Mutating an antibody Fv against an Arsenophonus fimbrial assembly protein

The target is a fimbrial assembly protein from Arsenophonus, possibly a single domain of it: MLVGLLIGCTSINKDVDIAIVTRTQLGIAYLSGGNYPAASYHFKKIMLAEPNNGIANLGMAVMMRQQKQPELALKYFKVAMRSSAINNTSMRYYYLDFLCSENIS

The starting Fv, numbered sequentially along each chain, is: VH: EVQLQQSGAELVRPGASVKLSCTASGFTPIYDFFHWVKQRPEQGLEWIGRIYPRTGDIRYAPKFQDKATITADTSSNTAYLQLSSLTSEDTAVYYCTRYALGFLKRTFYWGQGTTLTVSS VL: DIQMTQTTSSLSASLGDRVTISCRASQDIKPLLNWYQQKPDGTVKLLIYYASKLQSGVPSRFSGSGSGTDYSLTISNLEQEDIATYFCQQFLGGQWTFGGGTKVEIK

Backbone model:
């Protein structure tokens, strides 16, 4: 089995995944503490590498909702809900709660 | 309900090797790490290392790089800690802990611990 | 390496006392700090995550505070079941480090 394929598969994926995990932790921690500029910074850095990252888009959606920007929140929620990597009951709950509170069908 | 089940106590002789296991149950989130931690009776908690099973990324504390080998089997949701060239300094309780990261849910589950005794 | 220091290794207090346990990091760990309780039987339980957030199922008498390098865990009304050793832990980046632990005993 030859050199180019093995090197490409192992090295590139590992480095990207670790950096994204670290920024996810920071984004969520700052969001929990109400530091929205810092949370936004980290979520946006994630989305530069993975535009459809479910946790980053959900984080942006929750922030936009808290800042009374429901049109932007909906945009981010829709991207988060399309993520195959984060399809779980908690994410669906946030989305449904948002739709209900904004009276969106 | 038990989220992490560790293998049973081990009594081994110096110079041998041992392989400890830790099996997780329940839902697997996107970022799911297995960590190993050592605790000797007169000392605190020492982080050995961790594995990210999805990519195979492993990190060891420098102290354990030549002592420990961490592996994982994603099909059985099990992590392993192999310890080599055992000495009395390896007598300890070894904890497996799971760090599972999601947006609304994160877990730092700890296994029950596995006691390793190295005795001649 | 980020070093975590708990300078108090043990303390004794009476039931009902307010107990505060300190933890210091060798550098800014952002809010990425956990507090754990280890019971005498060896069972380890998460109490506080992100420095100040109470884990589900943990009694409200536990609280965490701090930022940057200085952190503390407070038990507002010490109970018999709180006899344990308490550890802080940082999780910035890919490596974990733990404080040395603070053993809490009832007089």
């Amino acid at each position: 089995m030859l050199v180019g394929l093995l090197i490409g598969c192992t090295s590139i994926n590992k480095d990207v995944d670790i950096a994204i995990v670290t920024r996810t932790q920071l984004g969520i921690a700052y969001l929990s503490g109400g530091n929205y500029p810092a949370a936004s910074y980290h979520f946006k850095k994630i989305m530069l590498a993975e535009p459809n990252n479910g946790i980053a888009n959900l984080g942006m959606a929750v922030m936009m909702r808290q800042q009374k920007q429901p049109e932007l929140a909906l945009k981010y929620f829709k991207v988060a809900m399309r993520s195959s990597a984060i399809n779980n009951t908690s994410m669906r709950y946030y989305y449904l709660d948002f739709l209900c509170s904004e009276n969106i069908s | 309900e038990v989220q992490l089940q560790q293998s049973g106590a081990e009594l081994v002789r110096p110079g041998a090797s041992v392989k400890l296991s830790c099996t997780a149950s329940g839902f697997t989130p996107i970022y799911d790490f297995f960590h190993w931690v050592k605790q000797r009776p007169e000392q605190g908690l020492e982080w050995i290392g961790r594995i990210y099973p999805r990519t195979g990324d492993i990190r060891y504390a420098p102290k354990f790089q030549d002592k420990a080998t961490i592996t994982a089997d994603t099909s059985s949701n099990t992590a392993y800690l192999q310890l080599s060239s055992l000495t009395s300094e390896d007598t300890a309780v070894y904890y497996c802990t799971r760090y599972a990261l999601g947006f609304l849910k994160r877990t730092f589950y700890w296994g029950q611990g596995t006691t390793l005794t190295v005795s001649s | 390496d980020i070093q975590m220091t708990q300078t108090t290794s043990s303390l004794s207090a009476s039931l009902g006392d307010r107990v505060t346990i300190s933890c210091r990091a060798s550098q800014d760990i952002k809010p990425l700090l956990n507090w754990y309780q280890q019971k005498p039987d060896g069972t380890v339980k998460l109490l506080i995550y992100y420095a100040s957030k109470l884990q589900s199922g943990v009694p409200s008498r536990f609280s965490g505070s701090g930022s940057g390098t200085d952190y503390s865990l407070t038990i507002s009304n010490l109970e018999q079941e709180d006899i344990a050793t308490y550890f802080c832990q940082q999780f910035l980046g890919g490596q974990w480090t733990f404080g040395g632990g603070t053993k809490v005993e009832i007089k």

All structures and binding effects here are computed estimates that experiments would have to confirm.

The first design combines heavy-chain F33L and D57N with light-chain P31L, and the predicted effect on binding is strongly negative. Originally, heavy-chain F33 rests on target V21, heavy-chain D57 on target I18, and light-chain P31 on target A29 and Y30. The mutant has no reliable bound model, so no one mutation can be blamed. The starting Fv remains the current lead.

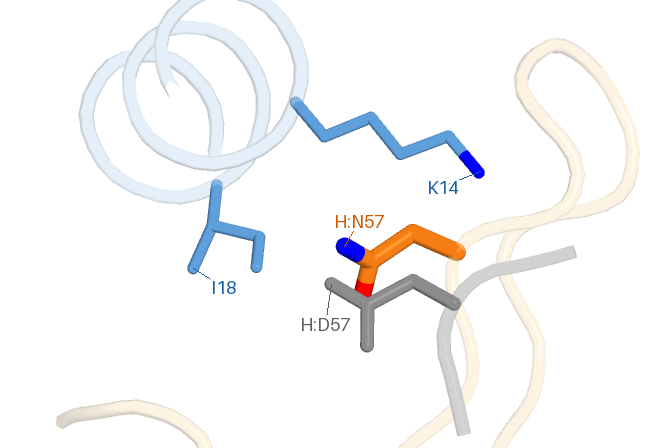
Heavy-chain D57N near target K14 and I18, with old side chains gray, new ones orange and target residues blue in all close-ups. Each close-up shows one of several predicted models, with close polar atoms joined by dashes; the text goes by what most predictions agree on, which may be fewer bonds.

With heavy-chain R54K and L101I and light-chain G94L, predicted affinity climbs. Heavy-chain position 54 makes no lasting contact either way, and I101 only grazes target T24, which L101 lay against. Light-chain L94, however, reaches target I18 and V21, where glycine had no side chain to offer. Covering these hydrophobic helix residues plausibly drives the gain. This design becomes the current lead.

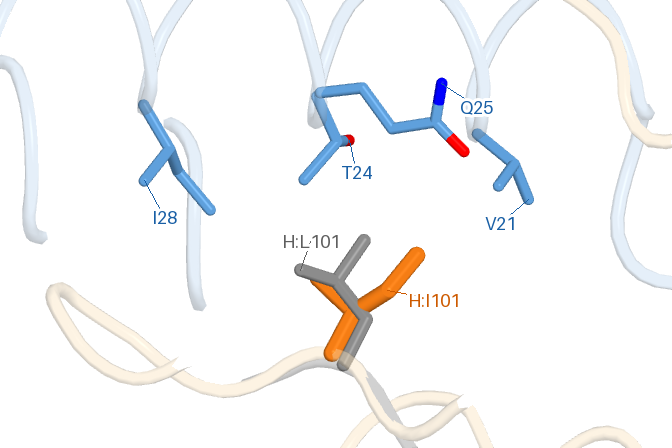
Heavy-chain L101I beside target V21, T24, Q25 and I28.

Next come heavy-chain T55N, Y99F and G102R, and predicted affinity improves. Heavy-chain N55 and R102 only skim the target, as their predecessors did. Without the tyrosine hydroxyl, F99 gives up a hydrogen bond to target Q25 but still lies against it. Nearby, heavy-chain F103 gains target I86 and N88, and L104 gains target G59, so the loop may simply sit better. All three mutations carry forward.

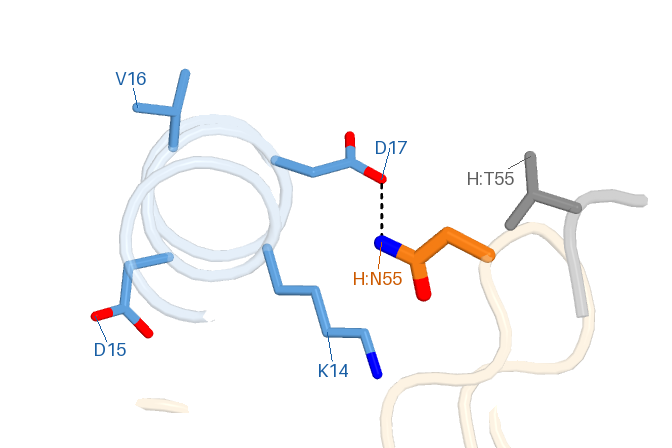
Heavy-chain T55N near target K14, D15, V16 and D17.

The modelled effect of heavy-chain R59G and F99V with light-chain P31G is negative. Neither glycine replaces a residue in steady contact in the current lead, though both could loosen the backbone. Valine appears too short to reach target Q25 as F99 did, and light-chain L94 also loses target V21. The current lead stays.

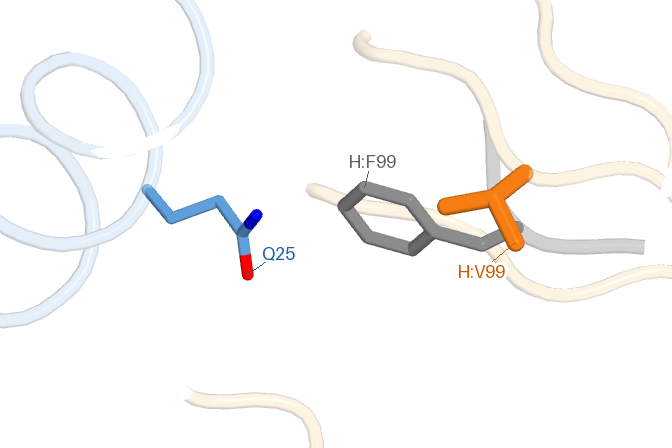
Heavy-chain F99V with target Q25.

Where heavy-chain F99Y and L104G are made, predicted affinity drops steeply. Y99 keeps touching target Q25 and hydrogen bonds to its backbone. Glycine, though, abandons the contacts that L104 made with target I28, L58, G59 and V62, and the Fv shifts on the target. Since earlier leads tolerated Y99, the missing leucine is the likelier cause. Neither mutation is kept.

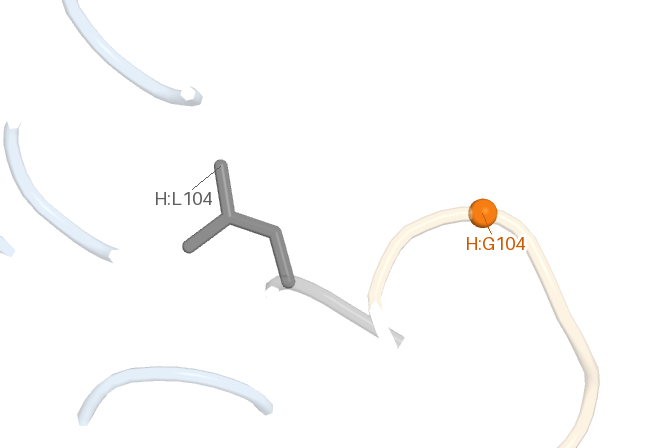
Heavy-chain L104G, with the old binder laid onto the new pose.

The following design pairs heavy-chain F99Q with light-chain K53Q, and computed affinity improves. Heavy-chain Q99 trades ring packing for a hydrogen bond to target Q25, a natural match because each amide can both donate and accept. Light-chain Q53 keeps the lysine's contact with target S32, including the backbone hydrogen bond, so that contact needs no positive charge. Heavy-chain I101 also settles onto target Q25, and F103 onto target L31 and L58. This is the new current lead.

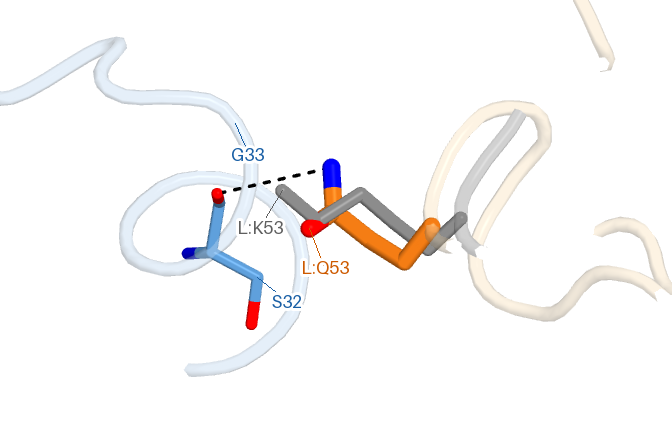
Light-chain K53Q beside target S32 and G33.

The predicted effect of heavy-chain P53L and K105T with light-chain P31L is roughly neutral. Heavy-chain position 53 has no steady contact before or after, and K105 had only brushed target S90. Light-chain L31 covers target A29 and Y30 just as proline did, which suggests P31L was not the main trouble in the first design. The current lead is unchanged.

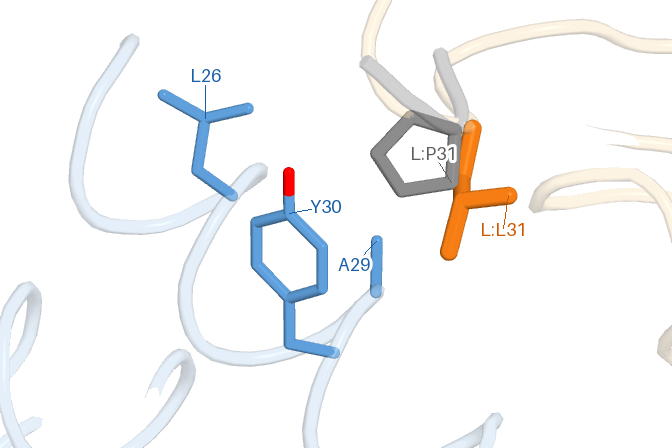
Light-chain P31L near target L26, A29 and Y30.

With heavy-chain Y52G, N55E and F103Q, predicted affinity falls sharply. Y52 had no steady contact, N55 hydrogen bonded to target D17, and F103 lay among target L31, L58, G59, V62 and Y94. No convincing complex emerges for the mutant. Glutamate may be repelled by that aspartate, and polar glutamine probably suits the hydrophobic patch poorly. The design is set aside.

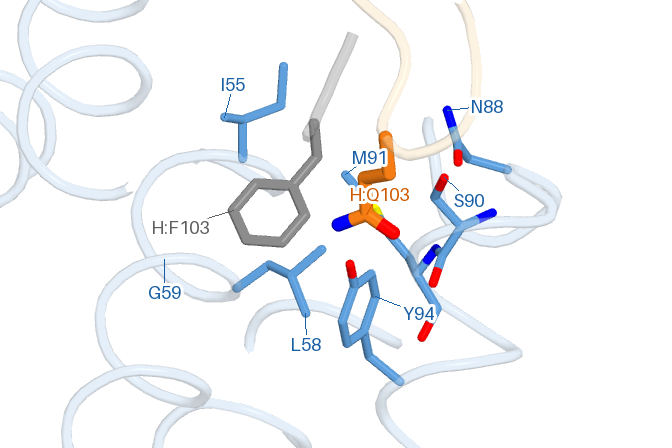
Heavy-chain F103Q, laid onto the earlier design's pose, among target I55, L58, G59, N88, S90, M91 and Y94.

Now take heavy-chain Y31W and F108T with light-chain L32D: predicted affinity is much worse. Heavy-chain Y31 covered target V21 and T24 and hydrogen bonded to target N53, while F108 scarcely met target Q25. Light-chain L32 sat on target Q25 and L26, where burying a charge could be costly. With no dependable bound model the causes cannot be separated, and the current lead stands.

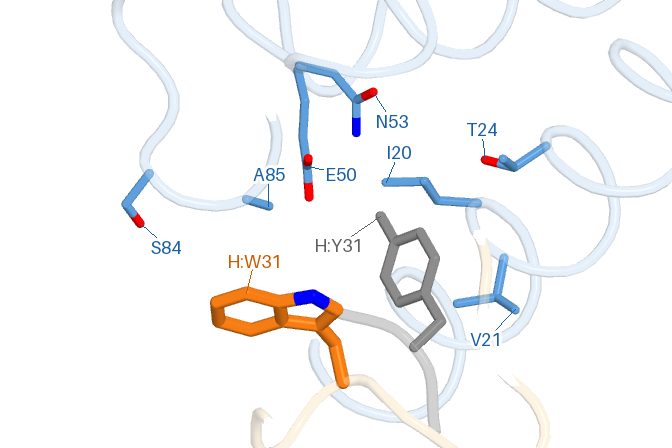
Heavy-chain Y31W near target I20, V21, T24, E50, N53, S84 and A85.

The computed effect of heavy-chain N55T, D57S and Q99Y is negative. T55 lacks the asparagine's hydrogen bond to target D17, and the smaller S57 only grazes target I18, which aspartate lay against. Y99 still hydrogen bonds to target Q25, but heavy-chain I101 loses that residue and F103 loses target L31 and L58. Several small losses may add up. None of these mutations carries forward.

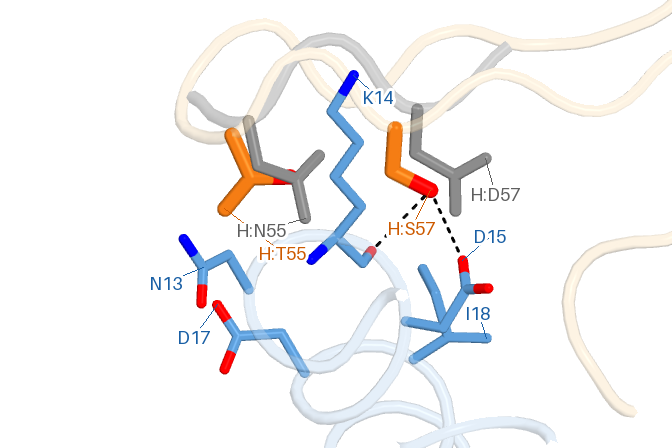
Heavy-chain D57S and N55T near target N13, K14, D15, D17 and I18.

Where heavy-chain I101F, F103N and L104P are made, predicted affinity plunges. I101 touched target Q25, L104 touched target S32, and F103 filled the hydrophobic patch around target L58. The mutant cannot be placed with confidence. A polar residue at 103 is again a suspect, although added bulk at 101 or a backbone-restricting proline could also disturb the loop. The current lead is retained.

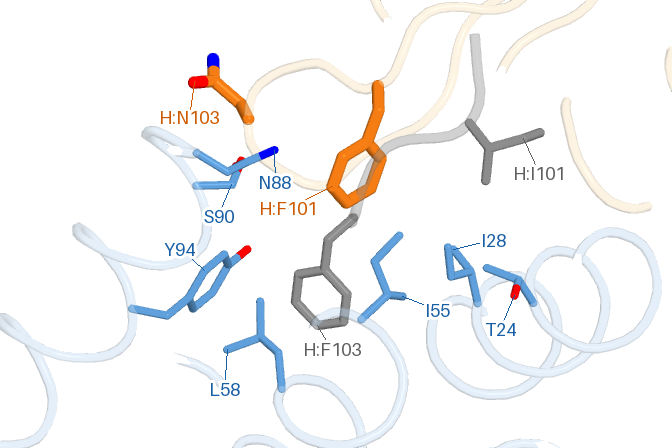
Heavy-chain F103N and I101F, laid onto the earlier design's pose, near target T24, I28, I55, L58, N88, S90 and Y94.

Light-chain Y50S and F91L come next, and modelled affinity worsens greatly. Serine keeps the tyrosine's contact with target A29 but loses target I28, and leucine hardly reaches target Q25, which F91 pressed against. Broad aromatic rings seem useful along this helix, though their shares of the loss are unknown. Both mutations are dropped.

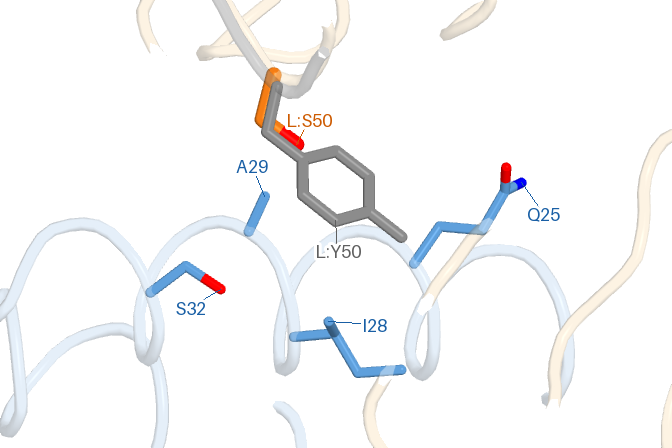
Light-chain Y50S beside target Q25, I28, A29 and S32.

The predicted effect of heavy-chain F103L with light-chain L92V and G93F is positive. Heavy-chain L103 touches less than phenylalanine did but stays hydrophobic, resting on target I28 and L58. Light-chain position 92 remains without steady contact, while F93 covers target I18 and T22, where glycine barely approached T22. Heavy-chain F33 moves from target V21 to V16, joined there by Y52. The new light-chain ring is a plausible source of the gain, and this design becomes the current lead.

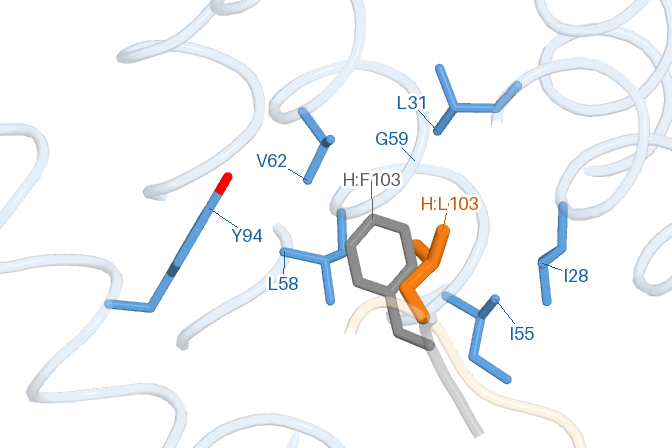
Heavy-chain F103L among target I28, L31, I55, L58, G59, V62 and Y94.

With heavy-chain L103S and light-chain L32K, computed affinity falls a long way. The first leucine covered target I28 and L58, and the second target Q25 and L26. Both give way to polar side chains, probably a poor fit for these largely hydrophobic sites, and no credible complex results. The current lead stays.

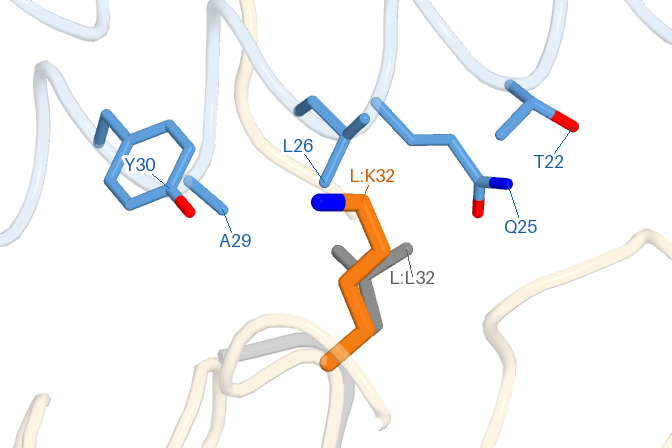
Light-chain L32K, laid onto the earlier design's pose, near target T22, Q25, L26, A29 and Y30.

Consider heavy-chain R102K with light-chain L32F and L94A: predicted affinity is far worse. Heavy-chain position 102 loses only a glancing contact with target I28. Light-chain F32 keeps target L26 but leaves Q25 for A29 and Y30, and A94 no longer reaches target I18 or V21. The whole Fv shifts, perhaps because one site gains too much bulk while the other loses its grip. The design is discarded.

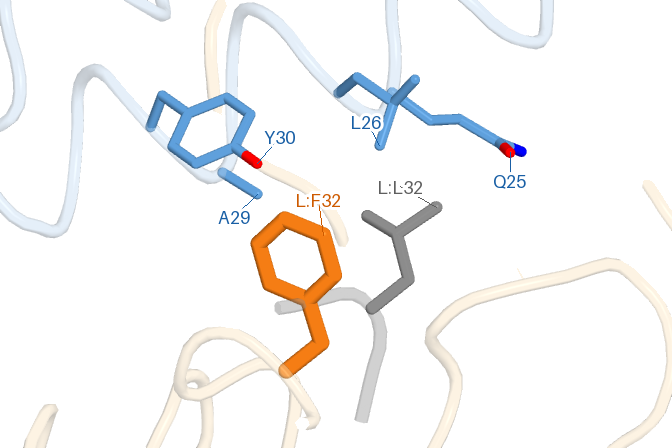
Light-chain L32F beside target Q25, L26, A29 and Y30.

The modelled effect of heavy-chain F33Y with light-chain L32Y and Y50F is strongly negative. The original residues touched target V16, Q25 and L26, and I28 and A29, respectively, and the mutant yields no trustworthy complex. Two mutations merely add or remove a hydroxyl, so crowding by another ring at light-chain position 32 is a reasonable but unproven explanation. The current lead holds.

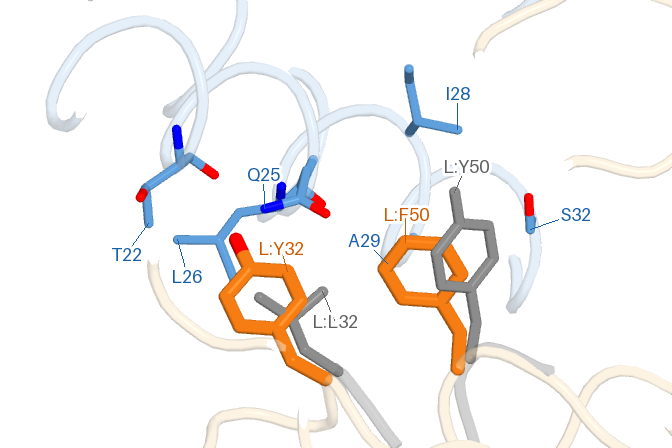
Light-chain L32Y and Y50F, laid onto the earlier design's pose, near target T22, Q25, L26, I28, A29 and S32.

Where heavy-chain Y31N and R50P and light-chain F93L are made, predicted affinity declines sharply. Light-chain L93 retains target I18 and T22 and adds a backbone hydrogen bond to T22. Heavy-chain N31, however, gives up the tyrosine's contacts with target V21, T24 and I55, and only brushes target A85. Heavy-chain R50 scarcely touched target I18, but proline there could distort the fold. The heavy-chain mutations are the likelier causes, and none of the three is kept.

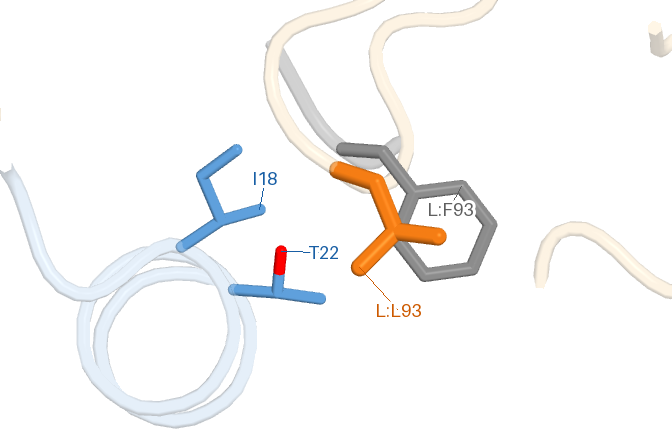
Light-chain F93L with target I18 and T22.

The best design overall carries heavy-chain R54K, T55N, Y99Q, L101I, G102R and F103L, and light-chain K53Q, L92V, G93F and G94L. Its interface is modelled confidently, and it is predicted to bind far better than the starting Fv: VH: EVQLQQSGAELVRPGASVKLSCTASGFTPIYDFFHWVKQRPEQGLEWIGRIYPKNGDIRYAPKFQDKATITADTSSNTAYLQLSSLTSEDTAVYYCTRQAIRLLKRTFYWGQGTTLTVSS VL: DIQMTQTTSSLSASLGDRVTISCRASQDIKPLLNWYQQKPDGTVKLLIYYASQLQSGVPSRFSGSGSGTDYSLTISNLEQEDIATYFCQQFVFLQWTFGGGTKVEIK

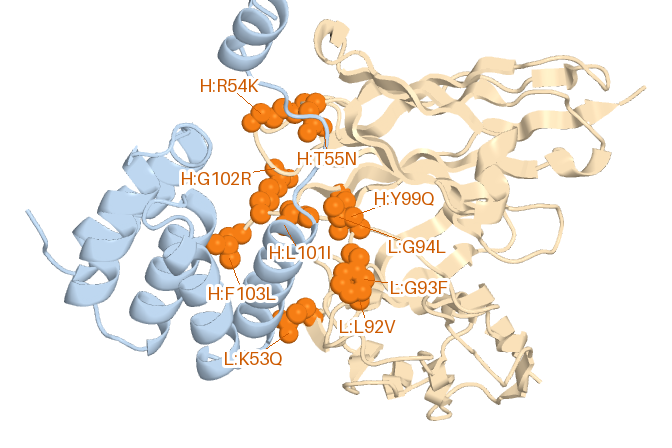
The whole final complex, with the target pale blue, the binder pale orange and side chains that differ from the start as orange spheres.

For this target, the predictions favor broad hydrophobic coverage of the helix running from I18 to S32. That means sizeable nonpolar residues at light-chain 93 and 94 over target I18, V21 and T22, tyrosine at heavy-chain 31, leucine at light-chain 32, and aromatic rings at light-chain 50 and 91. They also favor hydrophobic residues at heavy-chain 103 and 104 against target I28, L58, V62 and Y94. Glutamine suits the polar contacts, from heavy-chain 99 to target Q25 and from light-chain 53 to the target S32 backbone.

The predictions disfavor polar residues at heavy-chain 103, charges or rings at light-chain 32, and much smaller side chains at heavy-chain 31 and 104 or light-chain 50 and 94. Because every design changes several residues together, each preference is an inference from those combinations.